# A nanobody against PqqD, mutation by mutation

The surface this nanobody covers on PqqD, the pyrroloquinoline quinone biosynthesis peptide chaperone from Alphaproteobacteria, runs from a strand and its adjoining loop across neighboring helices. It mixes nonpolar side chains with charged ones.

Target sequence: MKDRILISEESVPKFSSHVKLEFNKQREQWVVLAPEKLMVPDETSVAILKFCDGKSTIRSIIDKLTAQYKAKREVISRDVTGLIQDLADKGFMVTVNEGQD

Starting nanobody: EVQLVESGGRLVRTGGSLRLSCAASGYILGPSIMGWFRQAPGKEREVVAAISGSGGKTWYADSVKGRFTISRDNAKNTVYLQMNSLKPEDTAVYYCARGYISDYDGNDESDFKYWGQGTQVTVSS

Co-folded model of the target and the binder:
């Protein structure tokens, strides 16, 4: 049994080892590549994932997206946190200084 | 608050057609993966079809390929399931579901975070 990484506004997310976001020229779309898995994020998810660089807090990501998208901060926060938590639960996202880096 | 509301379920005869709709509300950042699941009495809930946020990629269960078509209208935040050539084994409660990121090769229940209440489809002999 593996302890769950809990995502909060103080978390600094980055992709797990061997997981990356890249633009696939053949498919003309962004993909998330992991060992033995290819994932297709939607446009909004791509906008979130581009900030997951191990340098930006979730709070900073939410604030930047709130300024960019004309939606309430609470909606942005829910989608950002929800996406990052989902990926963390699946092992594709980690946070800086979680004892694994 | 995200809400998914299915509509269109009813009684139809074998060989008939039916279109289900799922309206999403509650201020969503943008289009996301959507899917239809179904649960027949005494059976586990199963994926029927899924569609990417862009609409460019679709997935179908083998049992419905060629008969069902998933589509979406992102301007209305609505996803559809067109069901043709209906069989009694298609009888089930149909659920609409939304997730954040799709698996290119296929999706299962764990890829979906928000669920509707379901709409009953009954196919009579």

All structures and effects on binding described here are computed, with designs compared by an interface score rather than by experiment. Numbering is sequential along each chain and follows no antibody scheme.

At the start, the binder's CDR1 loop lies against the helices, while CDR3 reaches from the helices to the strand. Each mutant is built from and compared with the reference, meaning the best design so far.

## The helical patch and the strand edge

What do Leu29Ile in CDR1 and Ser102Arg in CDR3 do together? The score is essentially unchanged, and the reference stays. Like leucine, binder Ile29 rests against target Thr44, Ile48, Tyr69 and Ile76, but it gives up the contacts with Asp79. Binder Arg102 keeps the backbone pairing with target Val40. New contacts, including a salt bridge from binder Arg98 to target Asp79, may offset what is lost.

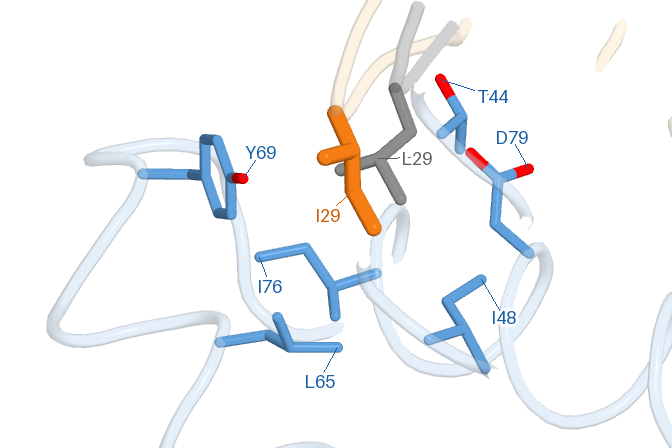
Leu29Ile near target Thr44, Ile48, Tyr69 and Ile76, with the old side chain gray, the new one orange and target residues blue. In every panel, a dashed line is a polar contact in that particular model; the description keeps to bonds found in a majority of the models.

How does Leu29Tyr fare alongside Asp103Gln in CDR3? It scores about level with the reference and is not kept. Binder Tyr29 leaves the helical patch and only grazes target Val75, while binder Gln103 lacks aspartate's salt bridge to target Lys37. The contacts do not explain why this costs so little.

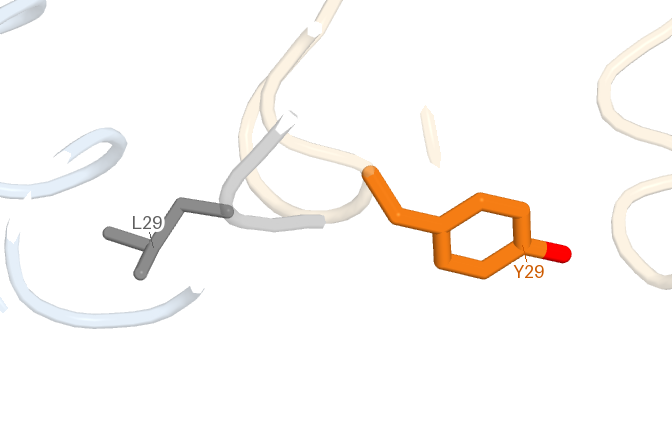
Leu29Tyr, with the old binder laid onto the new pose and no target residue near enough to draw.

## CDR3 and the rim of the interface

What follows from Tyr104Arg and Lys113Ser, both in CDR3? The result is a predicted loss. In the reference, binder Tyr104 pairs its backbone with target Leu38 and lies against Leu38 and Val40, nonpolar neighbors that probably suit a ring better than a charge. The mutant cannot be placed reliably, so its own contacts are unknown.

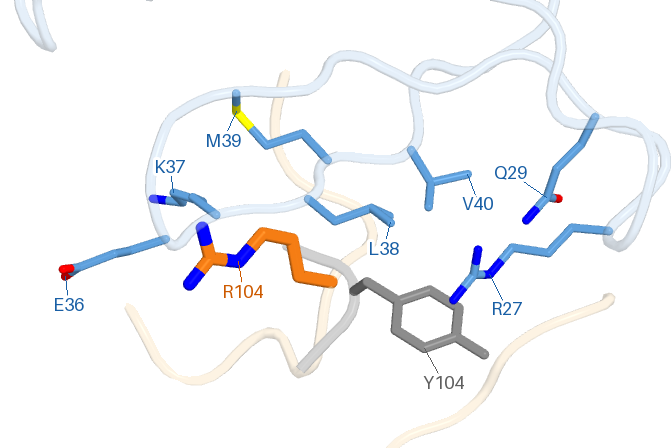
Tyr104Arg laid onto the reference pose, near target Arg27, Leu38 and Val40.

What if Lys113Ser comes with Gly56Asp in CDR2? This mutant is inferior by the score, and its pose is also uncertain. In the reference, binder Gly56 has no steady target contact and Lys113 only brushes target Asp86. Both mutations make the binder more negative, which might matter near the target's aspartates, but neither is tested alone.

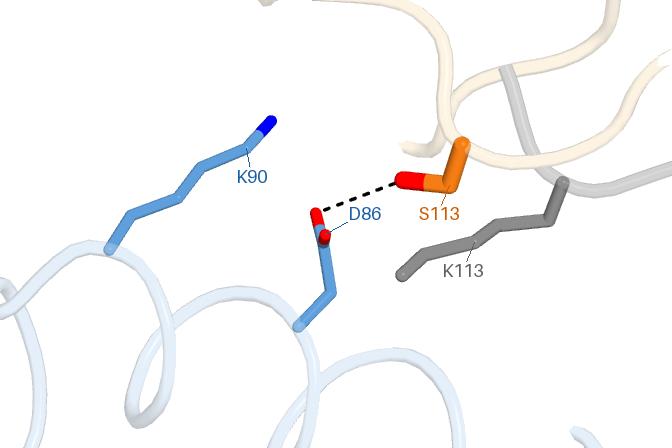
Lys113Ser beside target Asp86 and Lys90.

How do Ile101Thr and Lys113Tyr affect CDR3? They bring a large predicted loss, with no dependable pose. Binder Ile101 normally sits on target Val32, Met39 and Pro41, a nonpolar surface that the smaller, polar threonine should cover less well. Replacing binder Lys113 may contribute too. The starting design remains the reference.

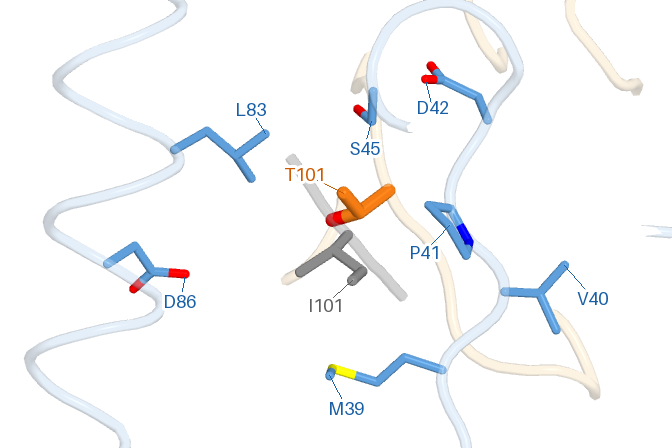
Ile101Thr near target Met39, Pro41 and Leu83.

## The target loop and neighboring helices

What does Ser102Ala do on its own? It is superior by the score and becomes the reference. Binder Ala102 loses serine's side-chain hydrogen bond to target Val40 but keeps the backbone pairing and now rests against target Asp42.

CDR1 also shifts. Binder Ile28 meets target Ile76 and takes over Leu29's backbone hydrogen bond to target Asp79, while binder Gly30 bonds to target Asp42. Binder Tyr27 loosens from target Val75, and binder Tyr100 loses its bond to target Ser45. The gain may reflect this wider resettling.

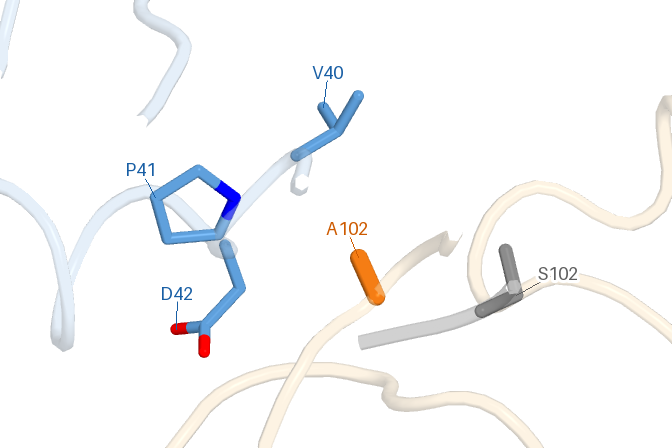
Ser102Ala by target Val40, Pro41 and Asp42, with the old binder laid onto the new pose.

What is the effect of Gly30Ser in CDR1? The mutant is far inferior by the score. Binder Gly30 makes a backbone hydrogen bond to target Asp42, whereas the serine version has no trustworthy pose. Glycine may allow a backbone shape or a close approach that even a small side chain hinders.

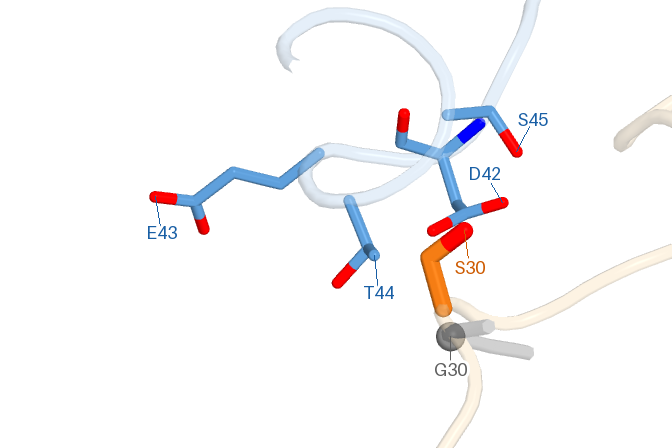
Gly30Ser laid onto the reference pose, near target Asp42, Thr44 and Ser45.

How does CDR1 respond to Tyr27Met with Leu29Phe? The pair gives a predicted gain and is carried forward. In the reference, binder Leu29 leans only on target Thr44 and Asp79, while Phe29 also reaches Ile48, Tyr69 and Ile76. Binder residue 27 stays in light contact with target Val75 and Arg78. Elsewhere, binder Ile28 loses its contacts and binder Asp103 regains its salt bridge to target Lys37. The ring's fuller coverage of a largely nonpolar patch is a plausible cause, though the two mutations are not separated.

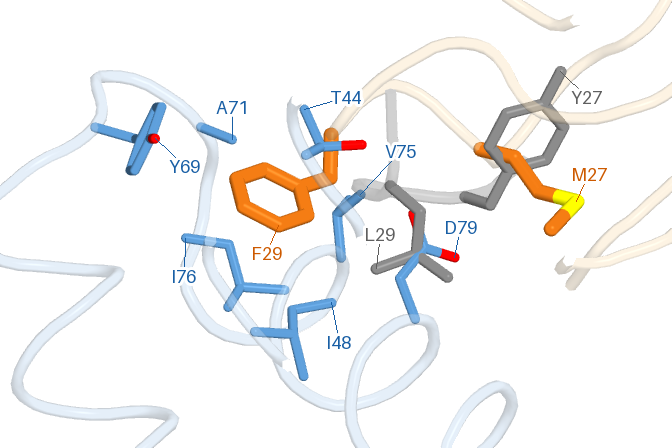
Leu29Phe and Tyr27Met near target Ile48, Tyr69, Val75 and Ile76, with the old binder laid onto the new pose.

What comes of combining Gly30His and Ala102Leu? A large predicted loss follows. Binder His30 contacts target Ser45 and Asp79, where glycine now only skims the surface. However, binder Leu102 loses the backbone pairing with target Val40, and binder Lys113 slips off target Asp86. Added bulk at either site may push CDR3 out of register.

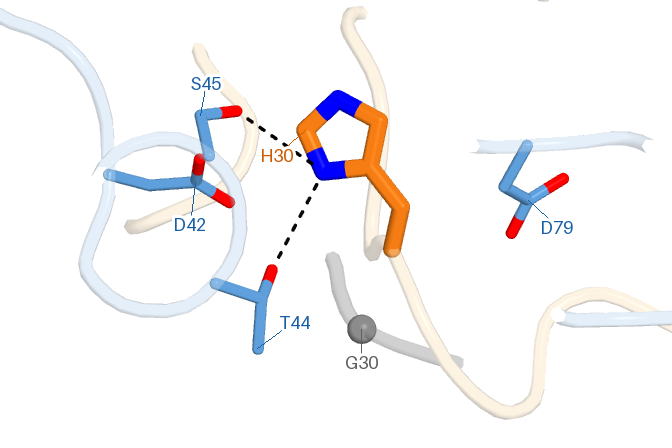
Gly30His among target Asp42, Thr44, Ser45 and Asp79.

## Around the target's lysines and acidic loop

What happens with Ile33Leu in CDR1 and Asp111Trp in CDR3? This mutant is superior by the score, and both mutations join the reference. Binder Trp111 trades aspartate's salt bridge with target Lys90 for packing against Lys37, Met39 and Lys90. Lysine has a long hydrocarbon stem, so these residues can accommodate a broad ring. Binder Leu33 adds a backbone hydrogen bond to target Asp42, where isoleucine has no steady contact. Either mutation could account for the gain.

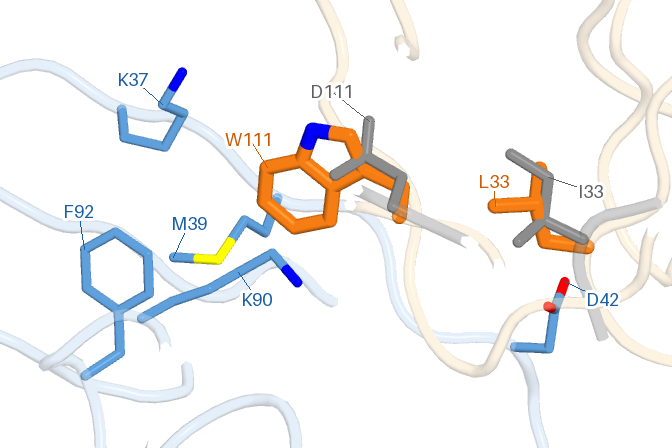
Asp111Trp and Ile33Leu with target Lys37, Met39, Asp42 and Lys90.

How does Pro31Arg in CDR1 compare? It is far inferior by the score. Both residues make only glancing contact around target Asp42 and Thr44, and arginine forms no salt bridge with nearby Glu43. Binder Phe29 loses its backbone hydrogen bond to target Asp79, although binder Trp111 gains packing. Proline's rigidity may be what holds CDR1 in shape.

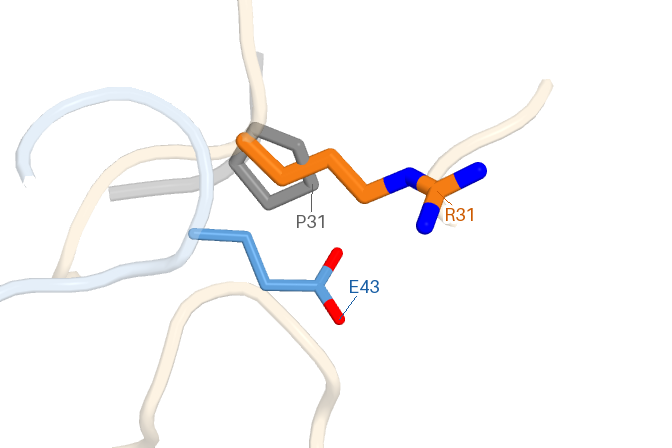
Pro31Arg beside target Glu43.

## The center of the interface and the helical patch

What do Tyr100Ile and Ile101Thr do in CDR3? They produce a large predicted loss and leave the pose unresolved. In the reference, binder Tyr100 lies on target Asp79, Gly82 and Leu83 and hydrogen-bonds to Asp79. Binder Ile101 spans target Val32, Met39, Pro41, Leu83 and Leu87. Shrinking both side chains probably strips away much of this central packing.

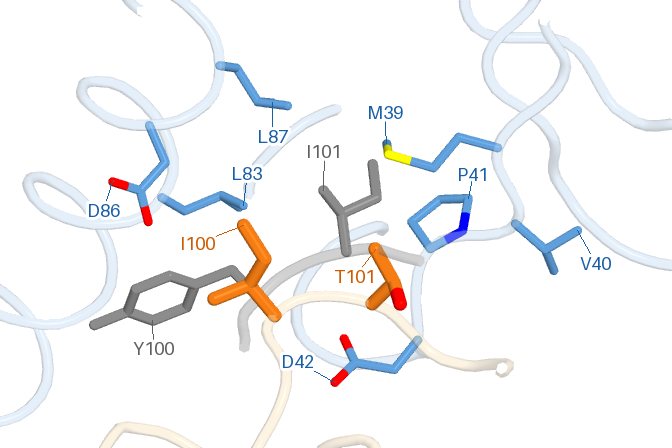
Tyr100Ile and Ile101Thr near target Met39, Pro41, Leu83 and Leu87.

Where does Phe29Trp, paired with Tyr114Arg in CDR3, rank? By the score it is far inferior. Binder Trp29 keeps phenylalanine's packing partners and adds target Ala71, but binder Gly53 loses its backbone bond to target Asp42. Binder Arg114, like the tyrosine, only grazes target Arg78, yet brings a like charge near it. An oversized ring or charge repulsion could be responsible, and the contacts do not settle which.

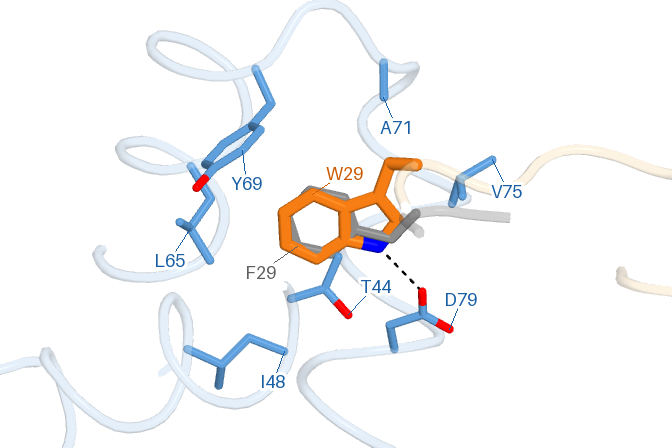
Phe29Trp among target Ile48, Leu65, Tyr69, Ala71 and Asp79.

What does Tyr100Asn do alone? The predicted loss is large. Binder Asn100 keeps the backbone bond to target Ser45 and contact with Leu83, but loses the hydrogen bond to Asp79 and the packing on Asp79 and Gly82. Binder Leu33 and Gly53 also release target Asp42. This single mutation suggests that tyrosine both covers the helix and steadies the neighboring loops.

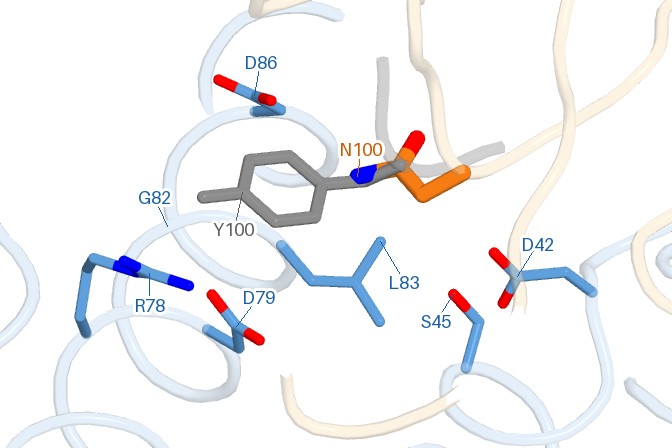
Tyr100Asn near target Ser45, Asp79, Gly82 and Leu83.

What about Gly30Val together with Tyr100Trp? This mutant is far inferior by the score. Binder Trp100 still lies on target Asp79 and Leu83, but lacks tyrosine's hydrogen bond to Asp79 and its contact with Gly82. Binder Val30 presses on target Thr44 and Tyr69, while binder Phe29 loses its backbone bond to target Asp79. The new contacts may come at the expense of better-placed ones.

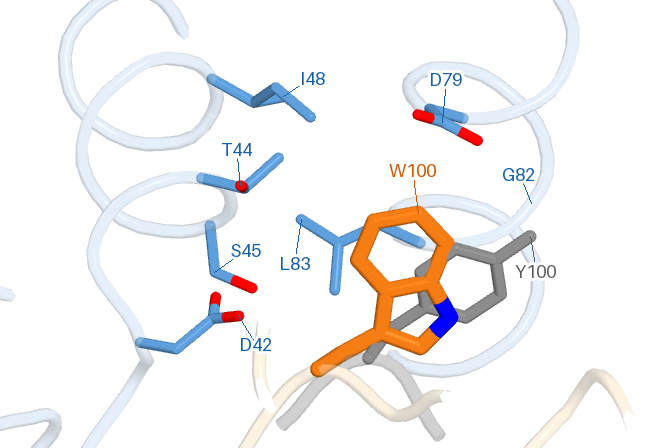
Tyr100Trp near target Asp42, Ser45, Asp79 and Leu83.

## The margins near target Asp42 and Lys90

What is the outcome of Ser32Asn in CDR1? It is a large predicted loss. Binder Asn32 hydrogen-bonds to target Asp42, which serine hardly touches, but binder Gly53 loses its own bond to that residue. Binder Trp111 also shifts from target Lys37 toward Phe92. Asparagine may compete for the aspartate, though these modest changes do not fully explain the size of the loss.

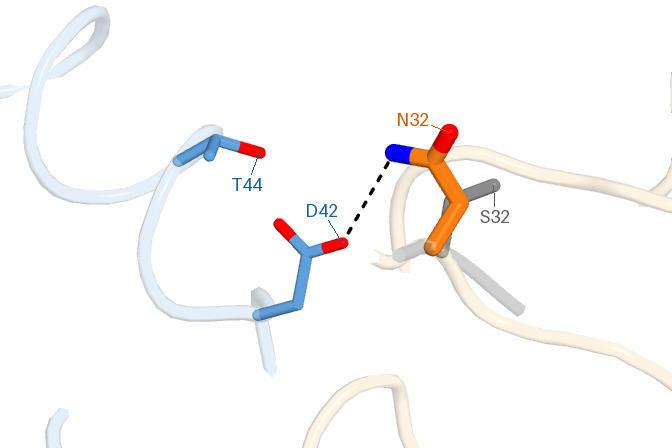
Ser32Asn beside target Asp42 and Thr44.

How do Ser54Ala in CDR2 and Trp111Tyr fare? The pair is inferior by the score. Binder Tyr111 keeps target Met39 and Lys90 but not Lys37, as might be expected of a smaller ring. Binder Ala54 loses serine's faint contact with target Asp42, and the neighboring binder Gly53 loses its bond there too, so either mutation may contribute.

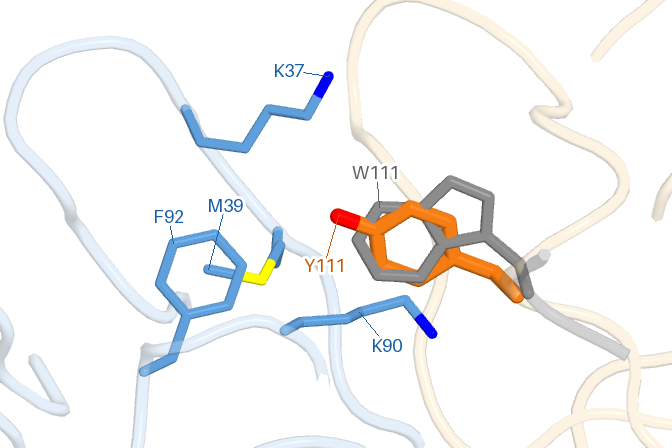
Trp111Tyr with target Lys37, Met39, Lys90 and Phe92.

## The whole interface

The best design overall carries Tyr27Met, Leu29Phe, Ile33Leu, Ser102Ala and Asp111Trp. It is far superior to the start by the score, and its interface is predicted with confidence.

Final nanobody: EVQLVESGGRLVRTGGSLRLSCAASGMIFGPSLMGWFRQAPGKEREVVAAISGSGGKTWYADSVKGRFTISRDNAKNTVYLQMNSLKPEDTAVYYCARGYIADYDGNDESWFKYWGQGTQVTVSS

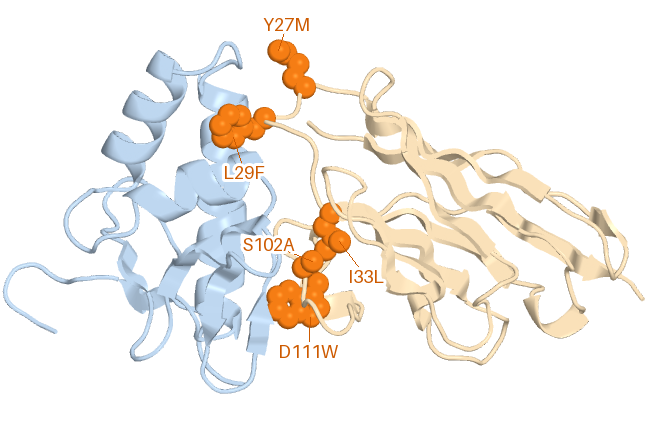
The final complex, with the target pale blue, the binder pale orange and side chains that differ from the start as orange spheres.

The predictions favor an interface carried by binder positions 29, 100, 101 and 111. Phenylalanine at 29 suits the helical patch around target Ile48, Tyr69 and Ile76. Tyrosine at 100 combines packing with a hydrogen bond to target Asp79, isoleucine at 101 covers the nonpolar surface around target Met39 and Leu83, and tryptophan at 111 spans target Lys37, Met39 and Lys90. Of these, only position 100 is tested alone, so the other preferences are inferred from paired mutations.

Around that core, the predictions favor alanine at binder position 102, intact backbone pairing with target Leu38 and Val40, and binder Asp103 and Lys113 opposite target Lys37 and Asp86. They also favor keeping the compact Gly30, Pro31 and Ser32 stretch of CDR1. The changes to avoid are enlarging that stretch, shrinking the central side chains, and adding a contact at the cost of the backbone hydrogen bonds around it.